# Minibinder substitutions against a TetR/AcrR family regulator

The target is a TetR/AcrR family transcriptional regulator from Pseudomonadota.

Target sequence: MNETGRDRGICDMARKRSETGPARRGRPRAYDTEAALKRATETFWKSGYSGTSLDNIASATGMNPPSLYAAFGNKHALYLEALARYWQISLAATREALAEDRPLGESLMLAFEAALSIYFSGKGTARGCFVIGTAVAESVGDPAIRSSVAAGLRMIDADFEARFRTAIERGELKHDADPVALAVLASATMHSIAIRARAGARRAELTEIARKAVSVICEYVVETGRAATR

Starting minibinder sequence: MDFEERFDRLIRALERAAERTSDRRRRRRLRRIARRLRNAKEDMRDFMRALAEQLESGKGSPEEVRDSIRAYMRMFRLDLDEARALLR

The two are predicted to dock like this:
């Protein structure tokens, strides 16, 4: 009898799921969907698309398979939504870091630091980028996944390019700098540190790589501009 | 109304607002979001083409296509929300 009293905190949460009445299953779909999507994303991040079953996701989310299907459709649609969620979070963080009210070098460093925070999130070994870790391998055989990867990469490049164009407009870079080329260099740096994080590099080492990349972008490459080589 | 018409309507509204404002910072923001929505429209076309290819090869159903479109649209939520906020 005292078991019930001692376990009220944790057991109540578990019992609420196992002893669900109609009212508990009737919670607003949007709220349950977002929490479930977050946990599904974590599961895919750990095991990849091919390595994750709907049963794995059901366990991770506390939703039975019929409820998962009703909320998300099949595993493919669920994964596409997890991928879109990752892009949304990653793009928001990058855009905040690249705010125009900062010097260019500070903005770039903040963008790389925001990315590192994502790549080193979670417990244990750094997960790196969700896209690089799970979606890129699927892109050869899955046109929808490939399209999502391609779109997200273009959006990252466009956001860096916009910031470089503002920097040129404000005199932070020479007027003949190549903002498209600089955007590719910046995003390539971001992707490189993502890969290295997943491969076990320490965050301090990757922070130094990012600092070096910012130094090169801000000092030498922009002075010779696009006119010399392209 | 399809997604292309919806994007075009927002893009035109943003561009008109950019022409009317005297605030340089607001104008720059309006034009930036309009450009992002133009890019999103092209990315959505590419995604729809990919879904059509999968359906043609026997992969997927009309229900799964609708689910995939809903999932993909999440990528553009920030830009759509900002566009609506700027046009209020």
């Amino acid at each position: 009898m005292n078991e019930t009293g001692r376990d009220r905190g944790i057991c109540d949460m578990a019992r609420k799921r196992s002893e669900t009445g109609p009212a508990r299953r009737g919670r607003p779909r949007a709220y349950d969907t977002e929490a479930a999507l977050k946990r599904a994303t974590e599961t895919f991040w750990k095991s990849g698309y091919s390595g994750t079953s709907l049963d794995n996701i059901a366990s991770a989310t506390g939703m039975n398979p019929p409820s998962l299907y009703a909320a998300f459709g099949n595993k493919h649609a669920l994964y596409l939504e997890a991928l879109a969620r990752y892009w949304q979070i990653s793009l928001a963080a990058t855009r905040e870091a690249l705010a125009e009210d900062r010097p260019l070098g500070e903005s770039l460093m903040l963008a790389f630091e925001a990315a590192l925070s994502i790549y080193f999130s979670g417990k244990g070994t750094a997960r790196g980028c969700f896209v690089i870790g799970t979606a890129v391998a699927e892109s050869v055989g899955d046109p929808a996944i490939r399209s999502s990867v391609a779109a997200g990469l273009r959006m990252i490049d466009a956001d860096f390019e916009a910031r470089f164009r503002t920097a040129i407009e404000r005199g932070e870079l020479k007027h003949d700098a190549d903002p498209v080329a600089l955007a590719v260099l910046a995003s390539a740096t971001m992707h490189s540190i993502a890969i290295r994080a997943r491969a076990g590099a320490r965050r301090a080492e990757l922070t130094e790589i990012a600092r070096k990349a910012v130094s090169v972008i801000c000092e030498y490459v922009v002075e010779t501009g696009r006119a010399a080589t392209r | 109304m399809d997604f292309e018409e919806r994007f075009d309507r927002l893009i035109r509204a943003l561009e008109r607002a950019a022409e009317r404002t005297s605030d340089r910072r607001r104008r720059r923001r309006l034009r930036r979001i309009a450009r992002r929505l133009r890019n999103a429209k092209e990315d959505m076309r590419d995604f729809m083409r990919a879904l059509a290819e999968q359906l043609e090869s026997g992969k997927g159903s009309p229900e799964e296509v609708r689910d995939s479109i809903r999932a993909y649209m999440r990528m553009f939520r920030l830009d759509l929300d900002e566009a609506r906020a700027l046009l209020r």

All structures and outcomes here are computed predictions, and none is an experimental measurement.

## 1. Candidate F47H

F47H is predicted to be severely damaging relative to the starting design, which serves as the first template. F47, in the binder's second helix, rests against target L80, A144 and S147. With histidine, no reliable binding mode emerges. A smaller, more polar ring probably suits this largely nonpolar patch poorly.

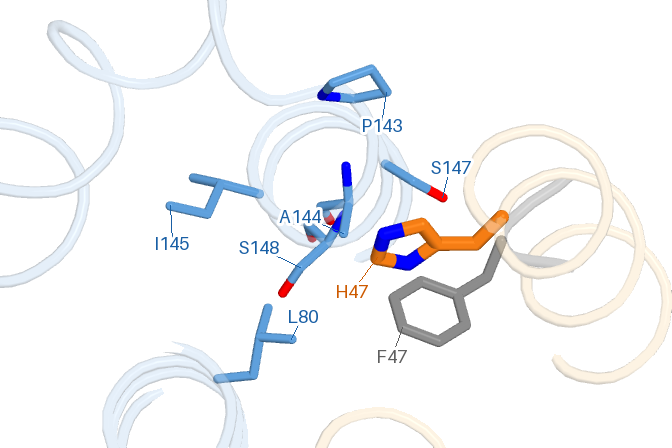
F47H overlaid on the template's pose near target L80, A144 and S147, with the old side chain in gray, the new one in orange and target residues in blue. The close-ups each come from a single predicted structure, whose polar contacts are dashed; some don't hold up in repeat predictions, and the text doesn't count them.

## 2. Candidate R36V

With R36V, predicted affinity falls sharply. Binder R36, in helix 2, forms a salt bridge with target D159 while lying against the like-charged R95. Valine touches target M155 instead, and the binder settles differently, losing the salt bridges from its R32 to target E100 and from its R74 to target E34. Pairing with D159 appears to outweigh any repulsion from R95.

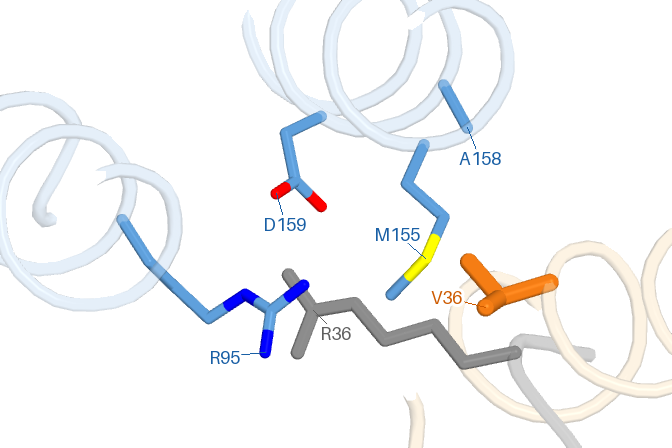
R36V beside target R95, M155, A158 and D159.

## 3. Candidate F47L

F47L is inferior to the template by the score. Leucine keeps the contacts with target A144 and S147 but no longer reaches L80, and a new contact between binder R32 and target A162 does not compensate. Taken with histidine, this suggests that the site favors both the size and the hydrophobicity of phenylalanine.

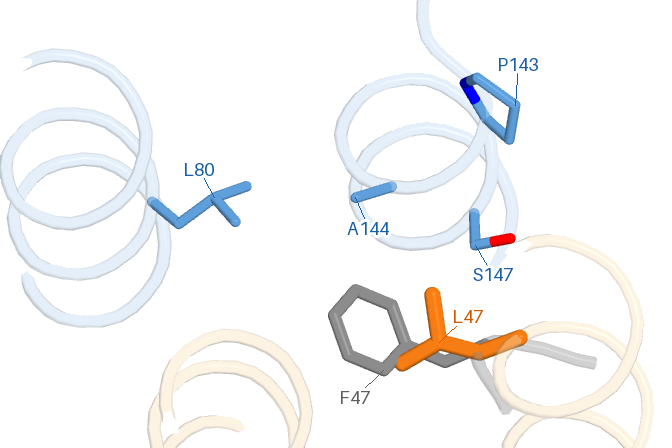
F47L with target L80, P143, A144 and S147.

## 4. Candidate D79S

The modelled interface deteriorates greatly with D79S. D79, in the binder's third helix, makes a salt bridge with target R95, whereas serine only grazes that arginine. The short, neutral side chain offers no countercharge, which is the likely cause.

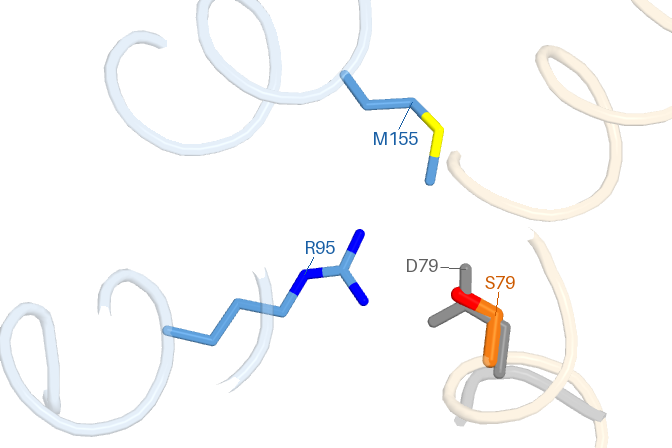
D79S near target R95 and M155.

## 5. Candidate R36Y

R36Y is far inferior by the score. Tyrosine cannot reproduce the arginine's ionic pairing with target D159, which may be the cause. The prediction leaves the binder's placement uncertain, so no new contacts can be described.

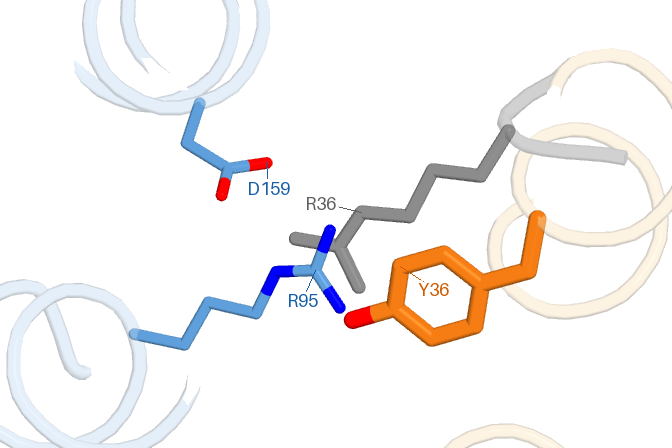
R36Y superimposed on the template's pose, with target R95 and D159.

## 6. Candidate F76V

Predicted affinity falls steeply with F76V. The ring of binder F76, in helix 3, lies against target M155, a favorable type of pairing between an aromatic group and a sulfur-containing side chain. The valine candidate has no dependable docked arrangement. Valine may be too short to cover the methionine, and its β-branching is also less suited to a helix.

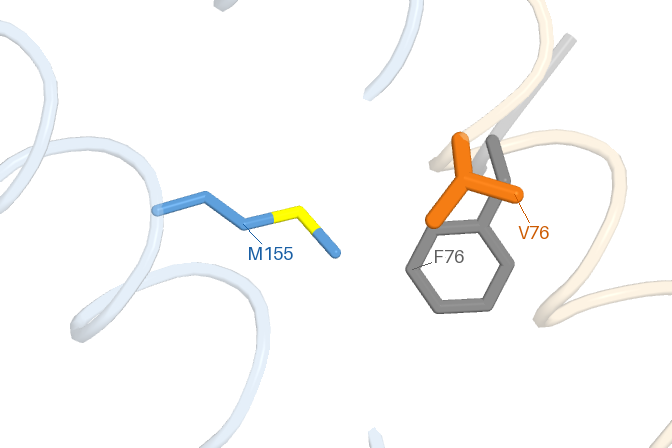
F76V next to target M155.

## 7. Candidate F76W

F76W is predicted to be damaging. Tryptophan touches target M155 just as phenylalanine does, so the contacts alone do not explain the decline. With smaller and larger side chains both faring worse, phenylalanine may simply be the closest fit.

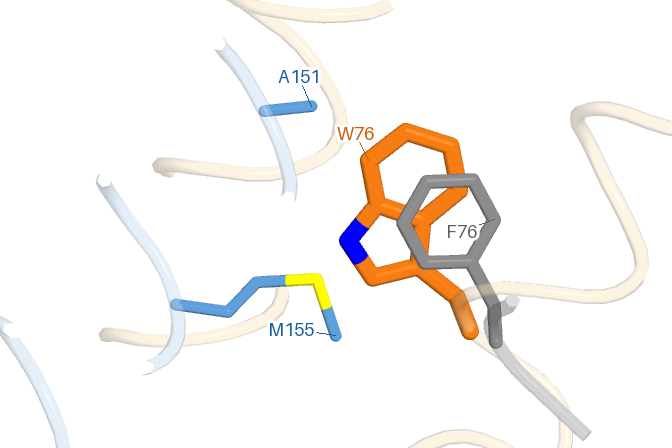
F76W with target A151 and M155.

## 8. Candidate R28Y

R28Y makes the modelled interface deteriorate markedly. Binder R28, in helix 2, forms a salt bridge with E100 in a target loop. Tyrosine instead hydrogen-bonds to the backbone of target L98 and leans on E100, A162 and T166.

The binder also moves. Its R32 loses E100 and meets target R95, while its R24 approaches target R170, both like-charge encounters. Accommodating the bulky ring may force this less favorable placement.

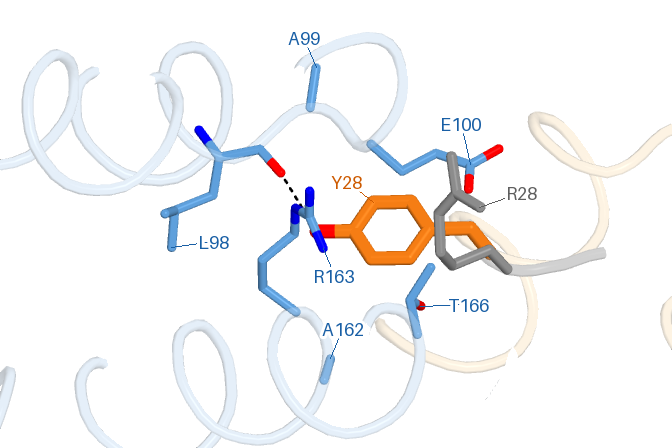
R28Y near target L98, E100, A162 and T166, with the template overlaid on the candidate's pose.

## 9. Candidate D43I

D43I is predicted to be highly damaging. Binder D43, in helix 2, touches target A151 and forms a salt bridge with R154. Isoleucine touches both but cannot pair with the charge. Farther along the helix, binder F47 loses target A144 and binder A50 loses target P143. The missing salt bridge and this loosening probably outweigh the contacts gained elsewhere.

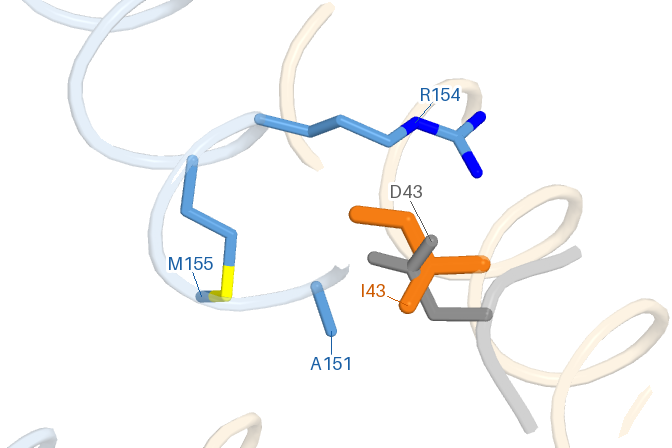
D43I among target A151, R154 and M155.

## 10. Candidate D79A

With D79A, the candidate is much inferior by the score. The binder's salt bridge to target R95 disappears, and alanine makes no lasting contact with the target. Alanine favors helices yet suffers as serine does, which points to the carboxylate as the important feature.

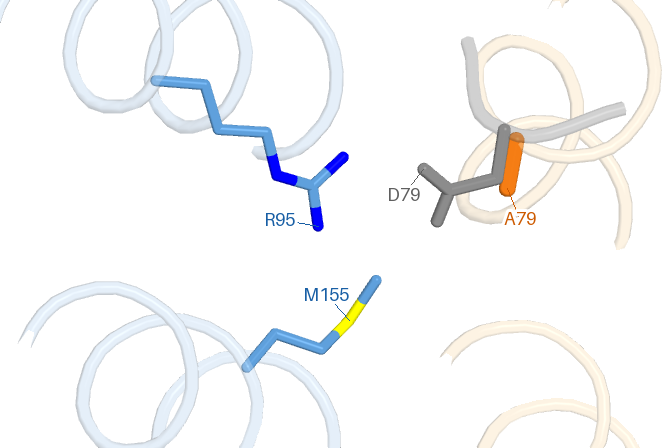
D79A with target R95 and M155.

## 11. Candidate L51M

The modelled interface improves with L51M. Binder L51, in helix 2, only brushes target A144, whereas methionine sits firmly against it. Binder Y72 also gains target S147, although binder A50 loses target P143 and binder R74 loses its hydrogen bond to target Q88. The longer, flexible side chain plausibly closes a small nonpolar gap. This candidate becomes the template.

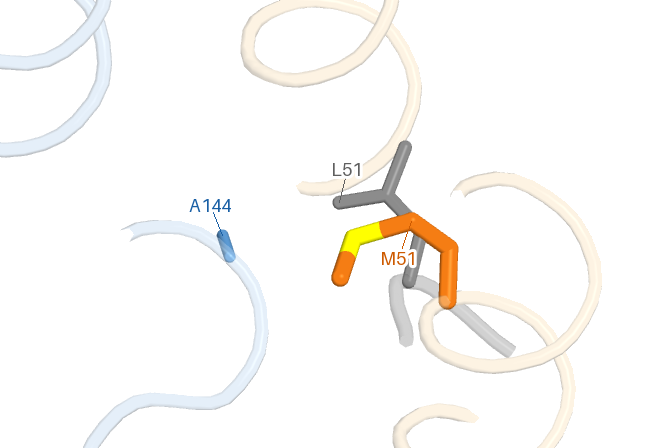
L51M beside target A144.

## 12. Candidate R36Y

On the template carrying M51, R36Y lowers predicted affinity. This time the tyrosine has a defined position, lying against target R95, A158 and D159 and hydrogen-bonding to D159. Binder R74 also loses contact with target R85. A neutral hydrogen bond seems an incomplete replacement for the arginine's salt bridge to D159.

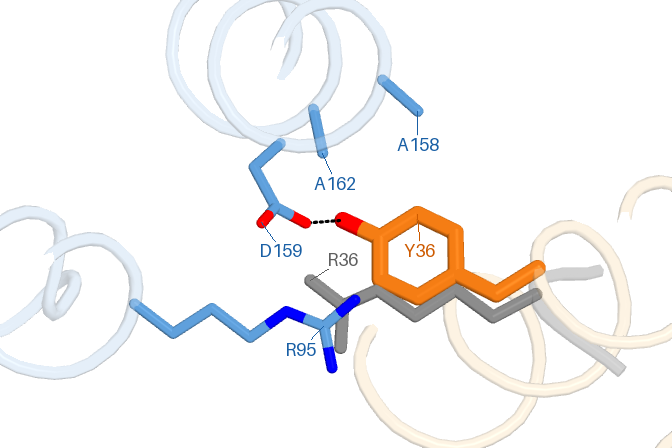
R36Y with target R95, A158, D159 and A162.

## 13. Candidate R28L

R28L is predicted to be tolerated, leaving the score essentially level. The binder gives up the salt bridge from R28 to target E100, and leucine makes only glancing contact with target E169. That bridge therefore looks dispensable, and tyrosine's penalty more likely comes from its ring than from the lost charge. The template keeps R28.

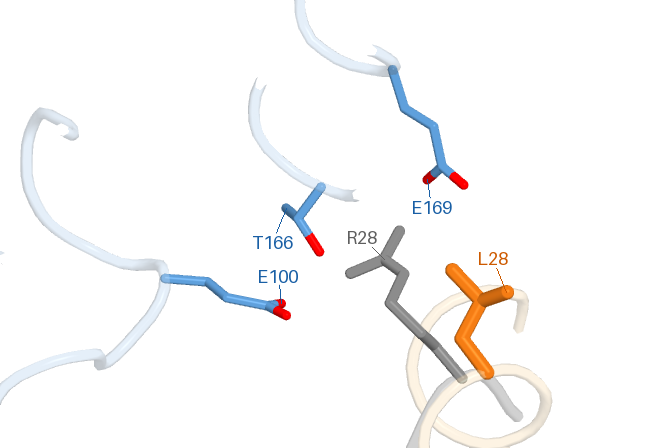
R28L near target E100, T166 and E169.

## 14. Candidate N39Q

Predicted affinity rises with N39Q. Binder N39, in helix 2, has no persistent partner, but glutamine, longer by a methylene, reaches target R154. Binder R36 gains contact with target A158, and binder E82 forms a salt bridge with target R95. Meanwhile, binder R32 leaves target E100 and comes close to R95.

The benefit may reflect both the extra reach and these surrounding adjustments. This candidate, carrying Q39 and M51, becomes the template.

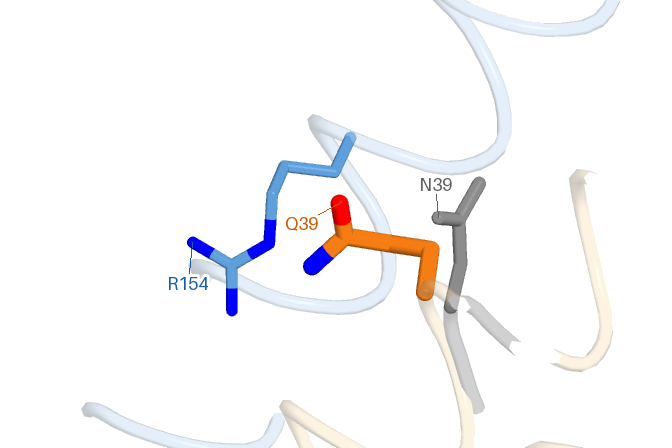
N39Q next to target R154.

## 15. Candidate R36Y

Added to the template with Q39 and M51, R36Y is inferior by the score. Like the binder's arginine here, tyrosine touches target A158 and D159 and hydrogen-bonds to the A158 backbone. However, the salt bridge to D159 becomes a hydrogen bond, and binder E82 loses its bridge to target R95. Removing the like-charge encounters with R95 does not make up for this, again suggesting that a positive charge facing D159 matters.

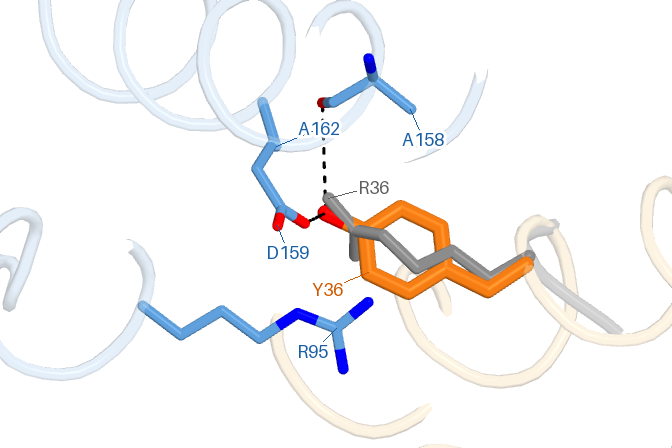
R36Y among target R95, A158, D159 and A162.

## 16. Candidate R28K

R28K leaves predicted affinity about unchanged. In this template, binder R28 forms salt bridges with target E100 and E169 and touches T166. Lysine keeps only E169, but binder R32 takes up E100 and moves clear of target R95. These changes may roughly cancel, and the template stays as it is.

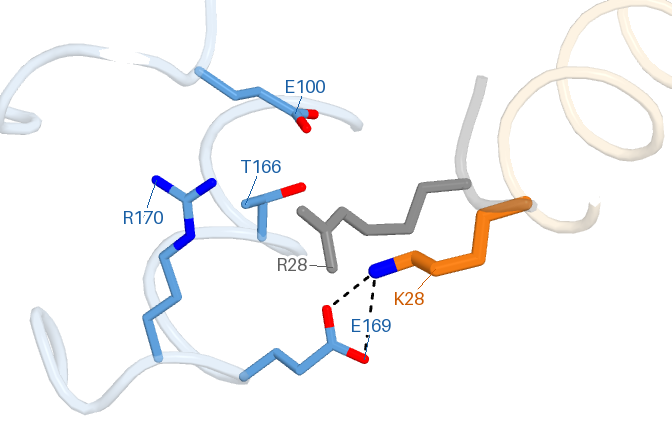
R28K with target E100, T166, E169 and R170.

## 17. Candidate R35H

R35H is predicted to be tolerated, with no clear gain or loss. Neither arginine nor histidine at this position in the binder's second helix engages the target consistently, which fits the neutral result. The substitution is not carried forward.

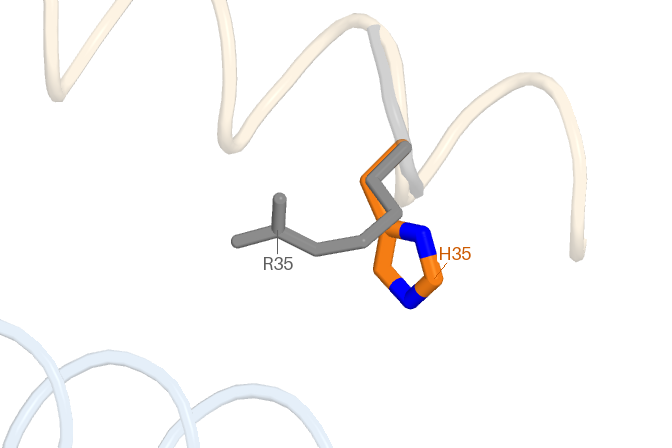
R35H, with no target residue close enough to be drawn.

## 18. Candidate Q39V

Under Q39V, the modelled interface deteriorates substantially. Valine still touches target R154, so that contact alone does not account for glutamine's advantage. Elsewhere, binder R28 loses its salt bridge to target E169 and binder R36 loses its side-on contact with target A158. A short, β-branched side chain may seat helix 2 less well than a long, polar one. The template retains Q39.

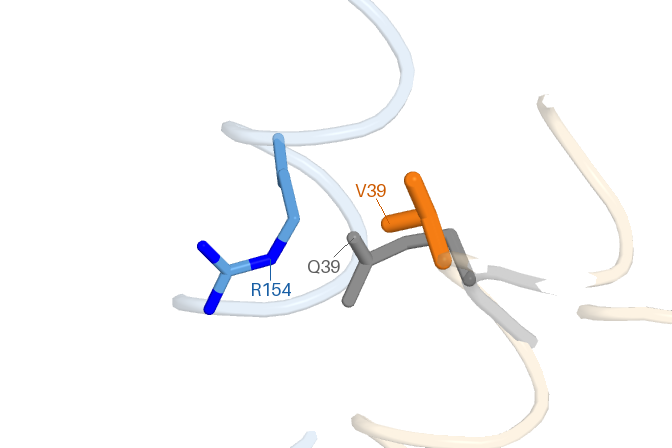
Q39V beside target R154.

## Final design

The best design is candidate 14, which combines L51M and N39Q. It is far superior to the starting design by the score, and its interface is predicted with confidence.

Final sequence: MDFEERFDRLIRALERAAERTSDRRRRRRLRRIARRLRQAKEDMRDFMRAMAEQLESGKGSPEEVRDSIRAYMRMFRLDLDEARALLR

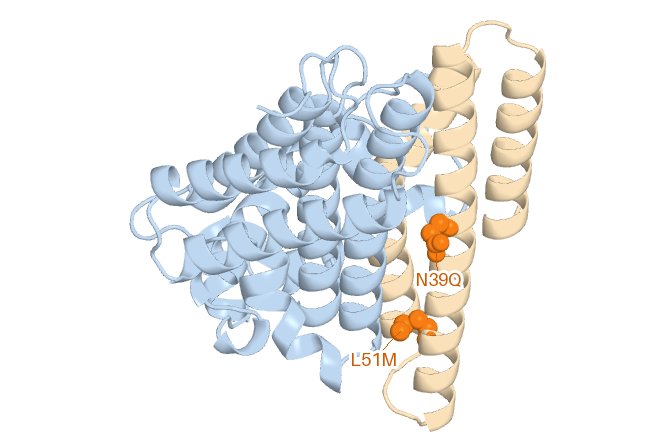
The whole final complex, with the target in pale blue, the binder in pale orange and the substituted side chains Q39 and M51 as orange spheres.

## What the target wants from a binder

The predictions favor a binder whose second and third helices combine complementary charges with closely fitted nonpolar side chains. The key charged positions are binder R36 facing target D159, binder D43 facing target R154, and binder D79 facing target R95, with binder E82 also pairing with R95. Every neutral replacement tried at 36, 43 or 79 lowers predicted affinity.

Among nonpolar positions, the predictions favor phenylalanine at binder 47, by target A144 and S147, and methionine at 51, against A144. Phenylalanine is also preferred at 76, although its contact with target M155 is seen in the starting design and is not evident in the final one. At 39, glutamine's length and polarity appear to suit the space beside target R154. Binder A71, Y72, R74, M75 and L78 form much of the helix 3 interface, but their preferences are untested.

There is more freedom at binder 28, which accepts leucine or lysine, and at 35, which accepts histidine. The predictions argue against tyrosine at 28, valine at 39, smaller or more polar residues at 47, either valine or tryptophan at 76, and trading the key salt bridges for neutral contacts.